# Design review: a two-helix minibinder against an HD domain

One arginine gives this target site its character: it is a positive charge sharing a helical face with four aspartates. The target is an HD domain-containing protein from Eubacteriales. Structures and binding effects alike were computed, and none has been tested at the bench.

Target sequence: MIRKAEIDTLPRCQKIFEHPLYKKHFGNLQKLEADRIFCRHTFEHFMDVARIAYIMNLEKGLGISREIIYATALLHDIGRDEQYENGTPHDKASADISRCILPECGFNDDEIDLIIVAIMSHRGSGKLSDKMTLSEIIYIADKASRQCFMCKAQDECNWSMDKRNLEINI

That arginine is Arg99, and its acidic neighbors are Asp96, Asp109, Asp110 and Asp113. Beside them lies a greasy strip of Ala95, Ile116, Val117 and Met120. Lys92 marks one edge, and a loop carrying Lys127, Asp130 and Lys131 marks another.

Starting binder, 65 residues: GMTRAERQREQIRRLFALYLRVKAADGADSSDARAIREALLNFILGPSDPDYDPEKYADILREIQ

In silico complex, binder last:
């Protein structure tokens, strides 16, 4: 017998998903990518990023909260509809949309700043001795989430071979 | 209400205040300080509309690098 109480919920992440502004941008994004042959920005992709980042967080002992990691993953590309429609850089659009959503979902100012920094950071620290940040695990998870070894558009893909995930990973 | 550009300026100033606090607490080379610095650089120097003017942030740019 499986009881719901044994599966953690993420109430503040649920509020993000149900927020009218999130529904607007996510819905627009799905329509705009309906015929896309390359990597899409689906809810499944956002959740893959969240889960991979959280696995890394646990394995490396980073101590970042689950809701923060999942919120960042849900929001990190939400502004891509604006990039398609208006040319606005999607990281800046995602950060702006997130700043509007997160206070209404119960996130405090420090939590919001951390998420915005992660959305706007594009690369790892480069230092071997430092613990990894939310920015770095989200960036790595985003790249690692793509299953290039089964992609139907491999021949047309412009990713360099060293970026592609040609084997099963995390 | 505020325009997108006005909101972006407010975000930049807010993250700069955060950078200064984290630098003071953990040092400029800490992982958190470096992440905030990268975010600021991307806000200020990253792709923008043609009428964007990064000179408004010269003081911030000088301080973070």
């Amino acid at each position: 017998m499986i009881r719901k109480a044994e599966i953690d919920t993420l109430p503040r992440c649920q509020k993000i998903f149900e927020h009218p502004l999130y529904k607007k941008h996510f819905g627009n994004l799905q329509k705009l990518e309906a015929d896309r042959i390359f990597c899409r920005h689906t809810f499944e992709h956002f959740m893959d990023v969240a889960r991979i980042a959280y696995i890394m967080n646990l394995e490396k002992g980073l101590g970042i909260s689950r809701e923060i990691i999942y919120a960042t993953a849900l929001l990190h590309d939400i502004g891509r509809d604006e990039q398609y429609e208006n040319g606005t850089p999607h990281d800046k659009a995602s950060a702006d949309i997130s700043r509007c959503i997160l206070p209404e979902c119960g996130f405090n100012d420090d939590e919001i700043d951390l998420i915005i920094v992660a959305i706007m950071s594009h690369r790892g620290s480069g230092k071997l001795s430092d613990k990894m940040t939310l920015s770095e695990i989200i960036y790595i998870a985003d790249k690692a989430s793509r299953q290039c070894f089964m992609c139907k558009a491999q021949d047309e893909c412009n990713w360099s071979m060293d970026k592609r995930n040609l084997e099963i990973n995390i | 209400g505020m325009t997108r550009a006005e909101r972006q300026r407010e975000q930049i100033r807010r993250l700069f205040a955060l950078y200064l606090r984290v630098k003071a607490a953990d040092g400029a080379d800490s992982s958190d300080a470096r992440a905030i610095r990268e975010a600021l650089l991307n806000f200020i120097l990253g792709p923008s509309d043609p009428d964007y003017d990064p000179e408004k942030y010269a003081d911030i740019l000088r301080e973070i690098q």

In its modeled pose, binder helix 1 faced the charged patch through Arg4, Arg7, Gln11 and Arg14. Helix 2 laid Ile36, Ala39 and Phe43 against the greasy strip. This design was the first incumbent.

## 1. Gln11 to Met, Arg21 to His, Asp32 to Thr

Bottom line on Gln11 to Met, Arg21 to His and Asp32 to Thr: much poorer predicted binding. The incumbent stayed. Gln11, on helix 1, had packed against target Arg99. Arg21 on the same helix only grazed Asp110, and Asp32 on helix 2 only grazed Thr133. The variant had no reliably modeled pose, so its new contacts could not be read, nor could the loss be assigned to one mutation.

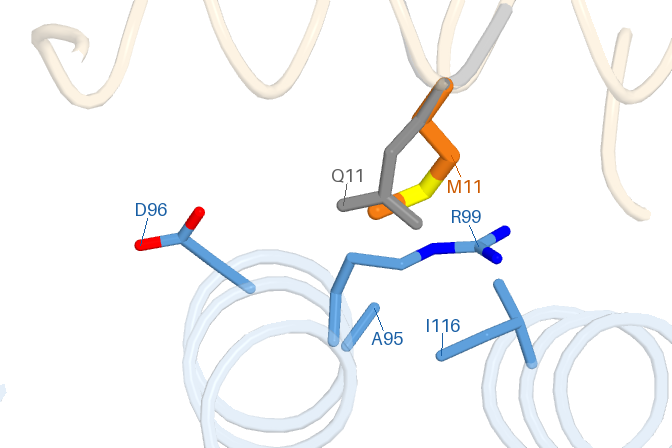
Binder Gln11 (gray) and its replacement Met (orange), laid onto the earlier design's pose, near target Ala95, Asp96, Arg99 and Ile116 (blue). Each close-up shows one of several predicted models, with close polar atoms joined by dashes; the text counts only contacts that most of the models share.

## 2. Gln11 to Met

By the model's estimate, Gln11 to Met alone appeared to compromise binding, again by a large margin, and the incumbent was kept. This mutation was therefore enough by itself to cause a severe predicted loss in the starting design. The only contact at stake was Gln11 packing on target Arg99, which does not explain so large a drop.

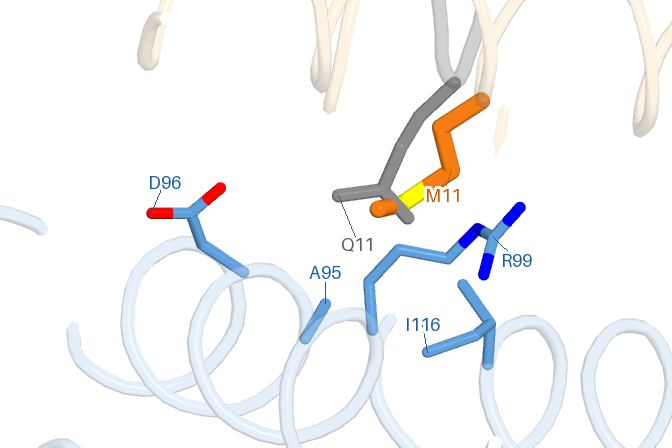
The single mutation Gln11 to Met on binder helix 1, with target Ala95, Asp96, Arg99 and Ile116.

## 3. Pro47 to Met

The Pro47 to Met variant was predicted to engage the target far less strongly than the incumbent, which remained in place. Pro47 sits in the loop after helix 2, where its backbone hydrogen-bonded to target Lys92. No dependable pose emerged with Met. Proline is the more rigid residue, so a looser loop may have been the problem, though that is an inference.

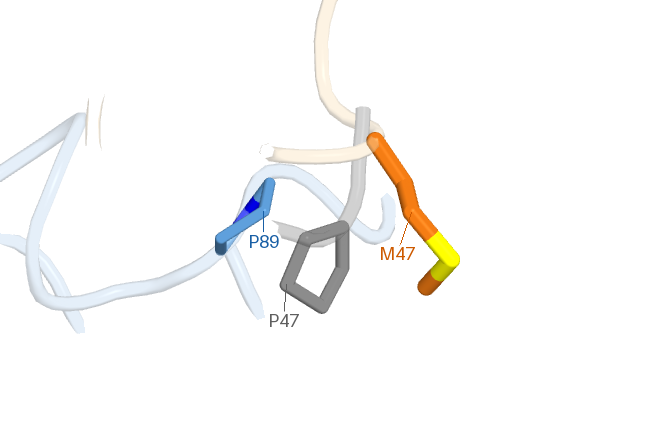
Pro47 to Met in the binder loop, laid onto the earlier design's pose, beside target Pro89.

## 4. Ile36 to Met

With Ile36 to Met, the predicted association seemed to deteriorate badly, and the incumbent stood. Ile36, on helix 2, had packed on target Val117. Met is also hydrophobic, but it is longer and more flexible. The likely inference is that side-chain shape matters here as well as greasiness. The variant's own contacts were too uncertain to confirm it.

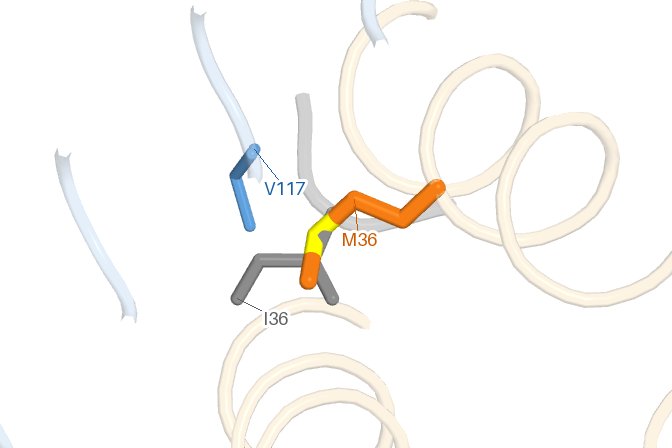
Ile36 to Met on binder helix 2, facing target Val117.

## 5. Ser31 to Ala

Ser31 to Ala seemed to enhance predicted affinity greatly, and this variant became the incumbent. Ser31, on helix 2, had hydrogen-bonded to target Asp130 and to the backbone of Lys131. Ala31 made only marginal contact with Lys131 and Thr133. Elsewhere, Gln11 shifted its packing from Arg99 to Ile116, and Ala35 lost a backbone hydrogen bond to Ser121. On paper the variant gave up more than it gained, so the contacts do not explain the improvement.

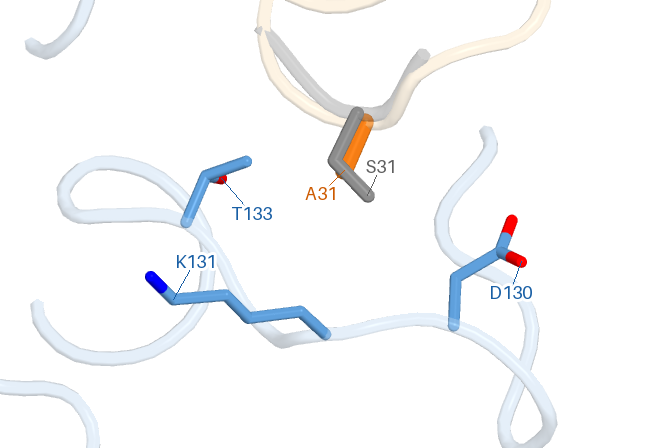
Ser31 to Ala on binder helix 2, near target Asp130, Lys131 and Thr133.

## 6. Gly46 to Asp

Bottom line on Gly46 to Asp: improved predicted binding, and a new incumbent. Gly46, in the loop after helix 2, had just brushed target Lys92. Asp46 came close to Asp91, a like charge that should not help. Gln11 regained packing on Arg99, Arg14 packed on Asp113 and Asp49 packed on Pro89, while Arg4 lost its salt bridges with Glu82 and Asp96. The gains in packing may have outweighed those losses, but the contacts do not settle it.

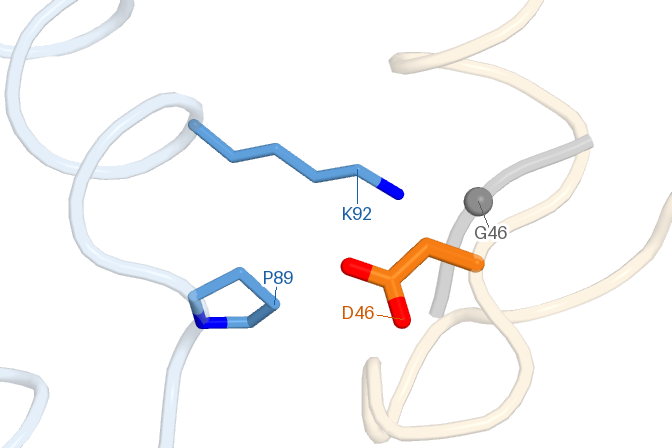
Gly46 to Asp in the binder loop, with target Pro89 and Lys92.

## 7. Ala31 to Glu, Asp49 to Glu

By the same kind of estimate, Ala31 to Glu with Asp49 to Glu appeared to compromise binding severely. The incumbent was retained. Ala31 had packed on target Asp130, while loop residue Asp49 had packed on Pro89 and Lys92 and formed a salt bridge with Lys92. Glu49 kept the negative charge, whereas Glu31 put a new one near Asp130. Repulsion there is a plausible inference, but the two mutations were not separated and the pose was unreliable.

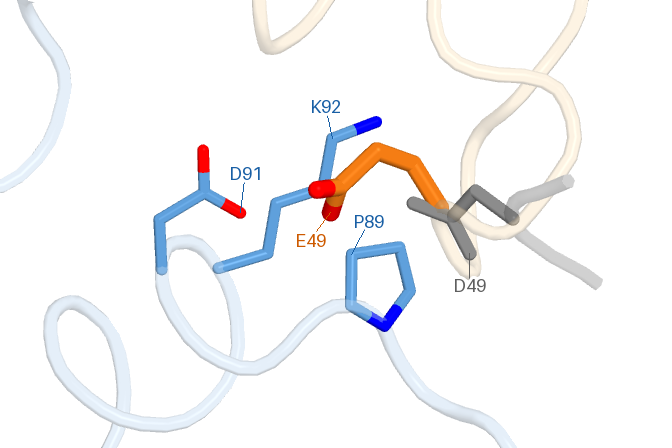
Asp49 to Glu in the binder loop, laid onto the earlier design's pose, near target Pro89, Asp91 and Lys92.

## 8. Arg9 to Glu

The Arg9 to Glu variant was predicted to engage the target about as strongly as the incumbent, which was not replaced. Position 9 is on helix 1 but had no steady target contact with either side chain. That probably explains why even a reversal of charge mattered little. The one change nearby was that Arg7 now packed on target Asp96.

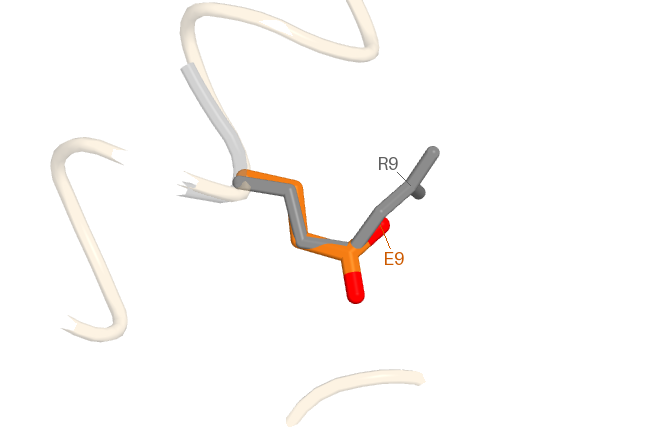
Arg9 to Glu on binder helix 1, with no target residue close enough to be drawn.

## 9. Asp29 to Glu, Ala31 to Ser, Arg34 to Gln

With Asp29 to Glu, Ala31 to Ser and Arg34 to Gln, the predicted association seemed to hold at about the same level, and the incumbent stayed. Asp29, in the loop between the helices, lost its salt bridge with target Lys127. On helix 2, Ser31 only skimmed Arg123, Lys131 and Thr133. Gln34 gave up a salt bridge with Asp130, but also Arg34's unfavorable closeness to Lys127. These effects may have offset one another, though the combination cannot show it.

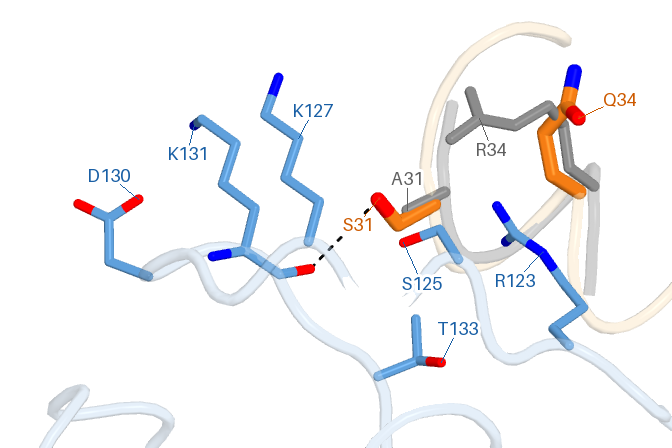
Ala31 to Ser and Arg34 to Gln on binder helix 2, with target Arg123, Ser125, Lys127, Asp130, Lys131 and Thr133.

## 10. Thr3 to Ser, Ala35 to Arg

Thr3 to Ser with Ala35 to Arg seemed to diminish predicted affinity sharply, leaving the incumbent in place. Thr3, near the start of the chain, had no steady target contact. Ala35, on helix 2, lightly touched target Val117, Ser121 and Ser135. Arg is much larger and charged, so crowding at position 35 is the likelier cause. It remains an inference, because the mutations came together and no trustworthy pose was obtained.

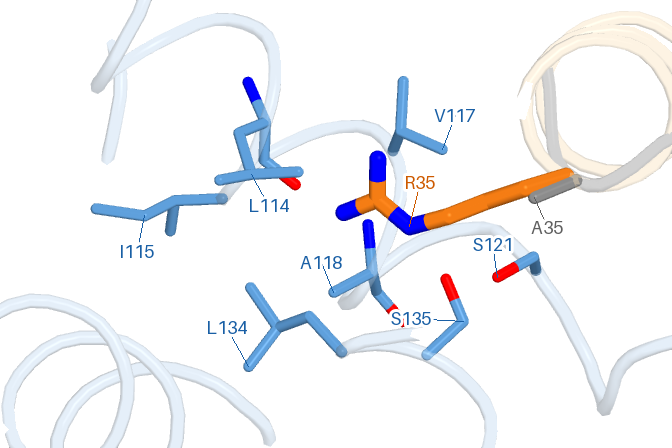
Ala35 to Arg on binder helix 2, laid onto the earlier design's pose, among target Leu114, Ile115, Val117, Ala118, Ser121, Leu134 and Ser135.

## 11. Arg14 to Tyr

Bottom line on Arg14 to Tyr: much poorer predicted binding, with no change of incumbent. Arg14, on helix 1, had packed on target Asp109 and Asp113 and formed salt bridges with both, despite lying close to the like charge of Arg99. Tyr carries no positive charge to pair with those aspartates, which probably accounts for much of the loss. The variant's pose was too uncertain to show what Tyr did instead.

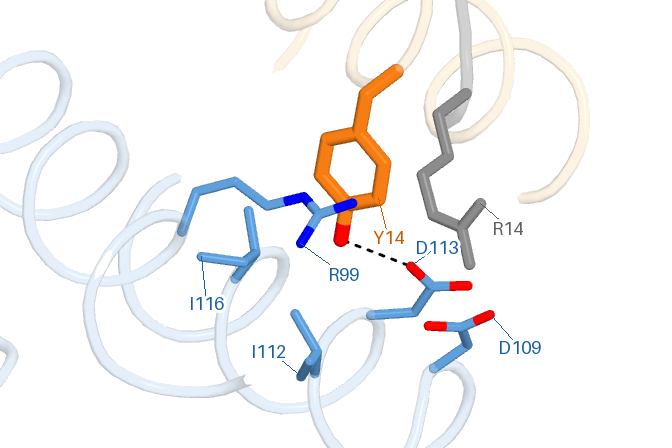
Arg14 to Tyr on binder helix 1, near target Arg99, Asp109, Ile112, Asp113 and Ile116.

## 12. Ala31 to Gly, Asp49 to Asn

In the model, Ala31 to Gly with Asp49 to Asn appeared to boost binding, and the variant became the incumbent. Gly31 kept only faint contact with target Ser129 and Thr133. Asn49 still packed on Lys92 but lost the salt bridge. Arg4 regained salt bridges with Glu82 and Asp96, while Asp29 lost its bridge to Lys127 and Gln11 its packing on Arg99. The recovered Arg4 pairs may have helped, but neither mutation can be credited alone.

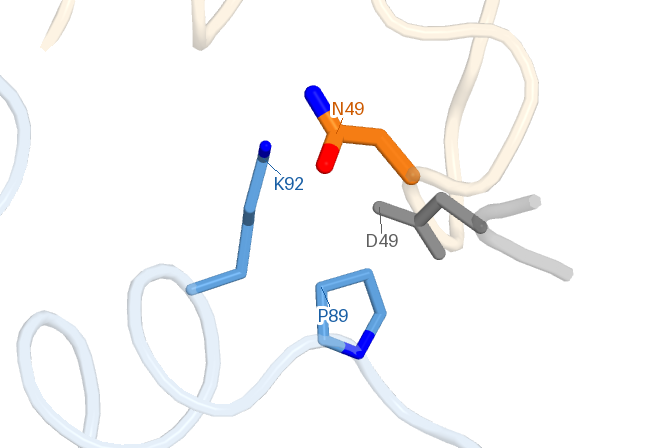
Asp49 to Asn in the binder loop, with target Pro89 and Lys92.

## 13. Arg9 to Glu, Gln11 to Met, Gly31 to Ala

The variant with Arg9 to Glu, Gln11 to Met and Gly31 to Ala was predicted to engage the target more strongly than the incumbent, and it took that place. Gln11 had hydrogen-bonded to target Arg99 and Asp113 and packed on Ile116. Met11 packed on Ala95, Arg99 and Ile116, a reasonable match for a hydrophobic side chain. Glu9 still had no steady contact, and Ala31 only grazed the loop. Nearby, Glu10 formed a salt bridge with Arg99. Since Met11 alone had failed in the starting design, its value seems to depend on context.

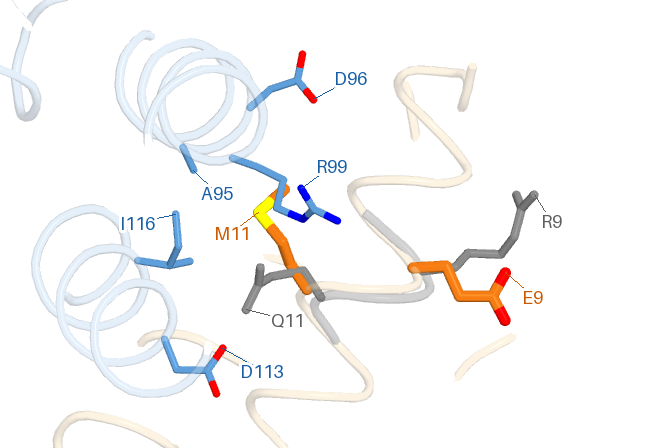
Gln11 to Met and Arg9 to Glu on binder helix 1, with target Ala95, Asp96, Arg99, Asp113 and Ile116.

## 14. Asp29 to Trp, Asn42 to Phe, Asp46 to His

With Asp29 to Trp, Asn42 to Phe and Asp46 to His, the predicted association seemed to deteriorate greatly, and the incumbent remained. Asp29 had a salt bridge with target Lys127, and Asp46 had one with Lys92. Asn42, on helix 2, had hydrogen-bonded through its side chain to Asp91, Lys92 and the backbone of Met120. The mutations removed two negative charges and a polar group, a plausible cause that cannot be divided among them.

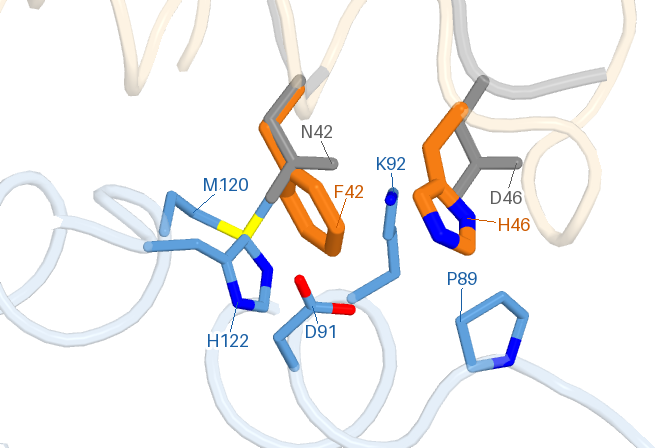
Asn42 to Phe and Asp46 to His, laid onto the earlier design's pose, near target Pro89, Asp91, Lys92, Met120 and His122.

## 15. Asn42 to Leu

Asn42 to Leu seemed to diminish predicted affinity by a wide margin, and the incumbent was kept. Here position 42 was tested alone. Leu is close to Asn in size but cannot make side-chain hydrogen bonds, so losing those to target Asp91, Lys92 and the Met120 backbone is the likely reason. The model offered no firm pose for the replacement.

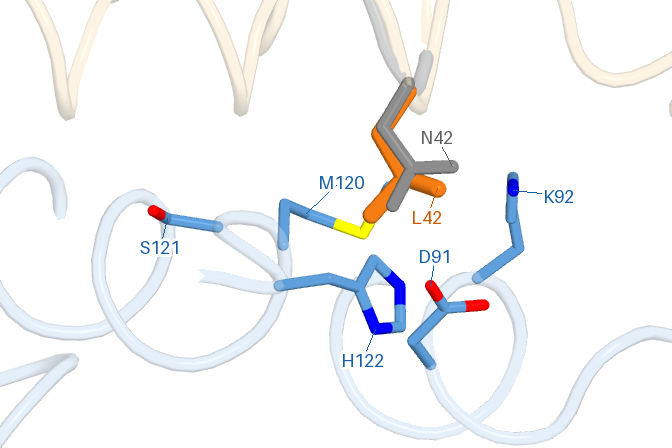
Asn42 to Leu on binder helix 2, laid onto the earlier design's pose, near target Asp91, Lys92, Met120, Ser121 and His122.

## 16. Arg4 to Pro, Ile36 to Leu

Bottom line on Arg4 to Pro and Ile36 to Leu: much poorer predicted binding, so the incumbent held. Arg4, on helix 1, made only light contact with target Glu82, Thr88 and Asp96, while Ile36 packed on Val117. Proline fits poorly within helices, and Leu has a different shape from Ile. Either could have contributed, but the pair was not separated.

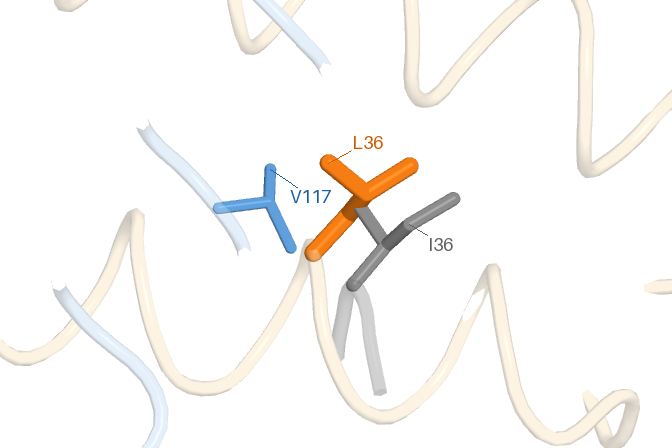
Ile36 to Leu on binder helix 2, facing target Val117.

## The best design and what the target wants

The best design was the variant from trial 13, predicted to bind far better than the start. It carried Arg9 to Glu, Gln11 to Met, Ser31 to Ala, Gly46 to Asp and Asp49 to Asn.

Final binder sequence: GMTRAERQEEMIRRLFALYLRVKAADGADSADARAIREALLNFILDPSNPDYDPEKYADILREIQ

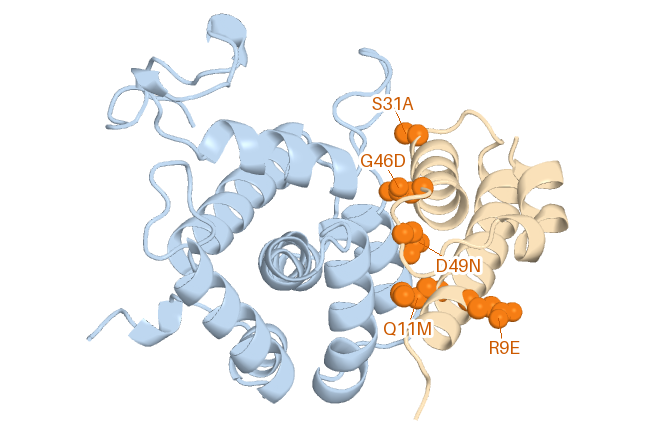
The whole final complex, with the target in pale blue, the binder in pale orange and the side chains that differ from the start as orange spheres.

On helix 1, the predictions favored positive charge at positions 7 and 14, facing target Asp96 and the Asp109, Asp110 and Asp113 cluster. Losing Arg14 was costly. Glu10 answered Arg99. Met11 belonged to the best design but failed in the starting one, so it should be judged in context. Position 9 tolerated either charge.

On helix 2, the predictions favored Ile36 against Val117, with Ala39 and Phe43 extending the greasy contact to Met120. Both Met and Leu at position 36 accompanied large losses, though only Met was tested alone. Asn42 needed its polar side chain. Position 31 did well with small residues, and Glu there is best avoided, with the caveat that it was tested only in a pair. The same caveat applies to Arg at position 35.

In the loops, Asp29 paired with Lys127, and Asp46 with Lys92, where Asn49 also packed. Pro47 is worth keeping. Overall, the predictions favor matching the target's charges at the edges, keeping a compact hydrophobic center, and avoiding bulk or greasy replacements where small or polar side chains already fit.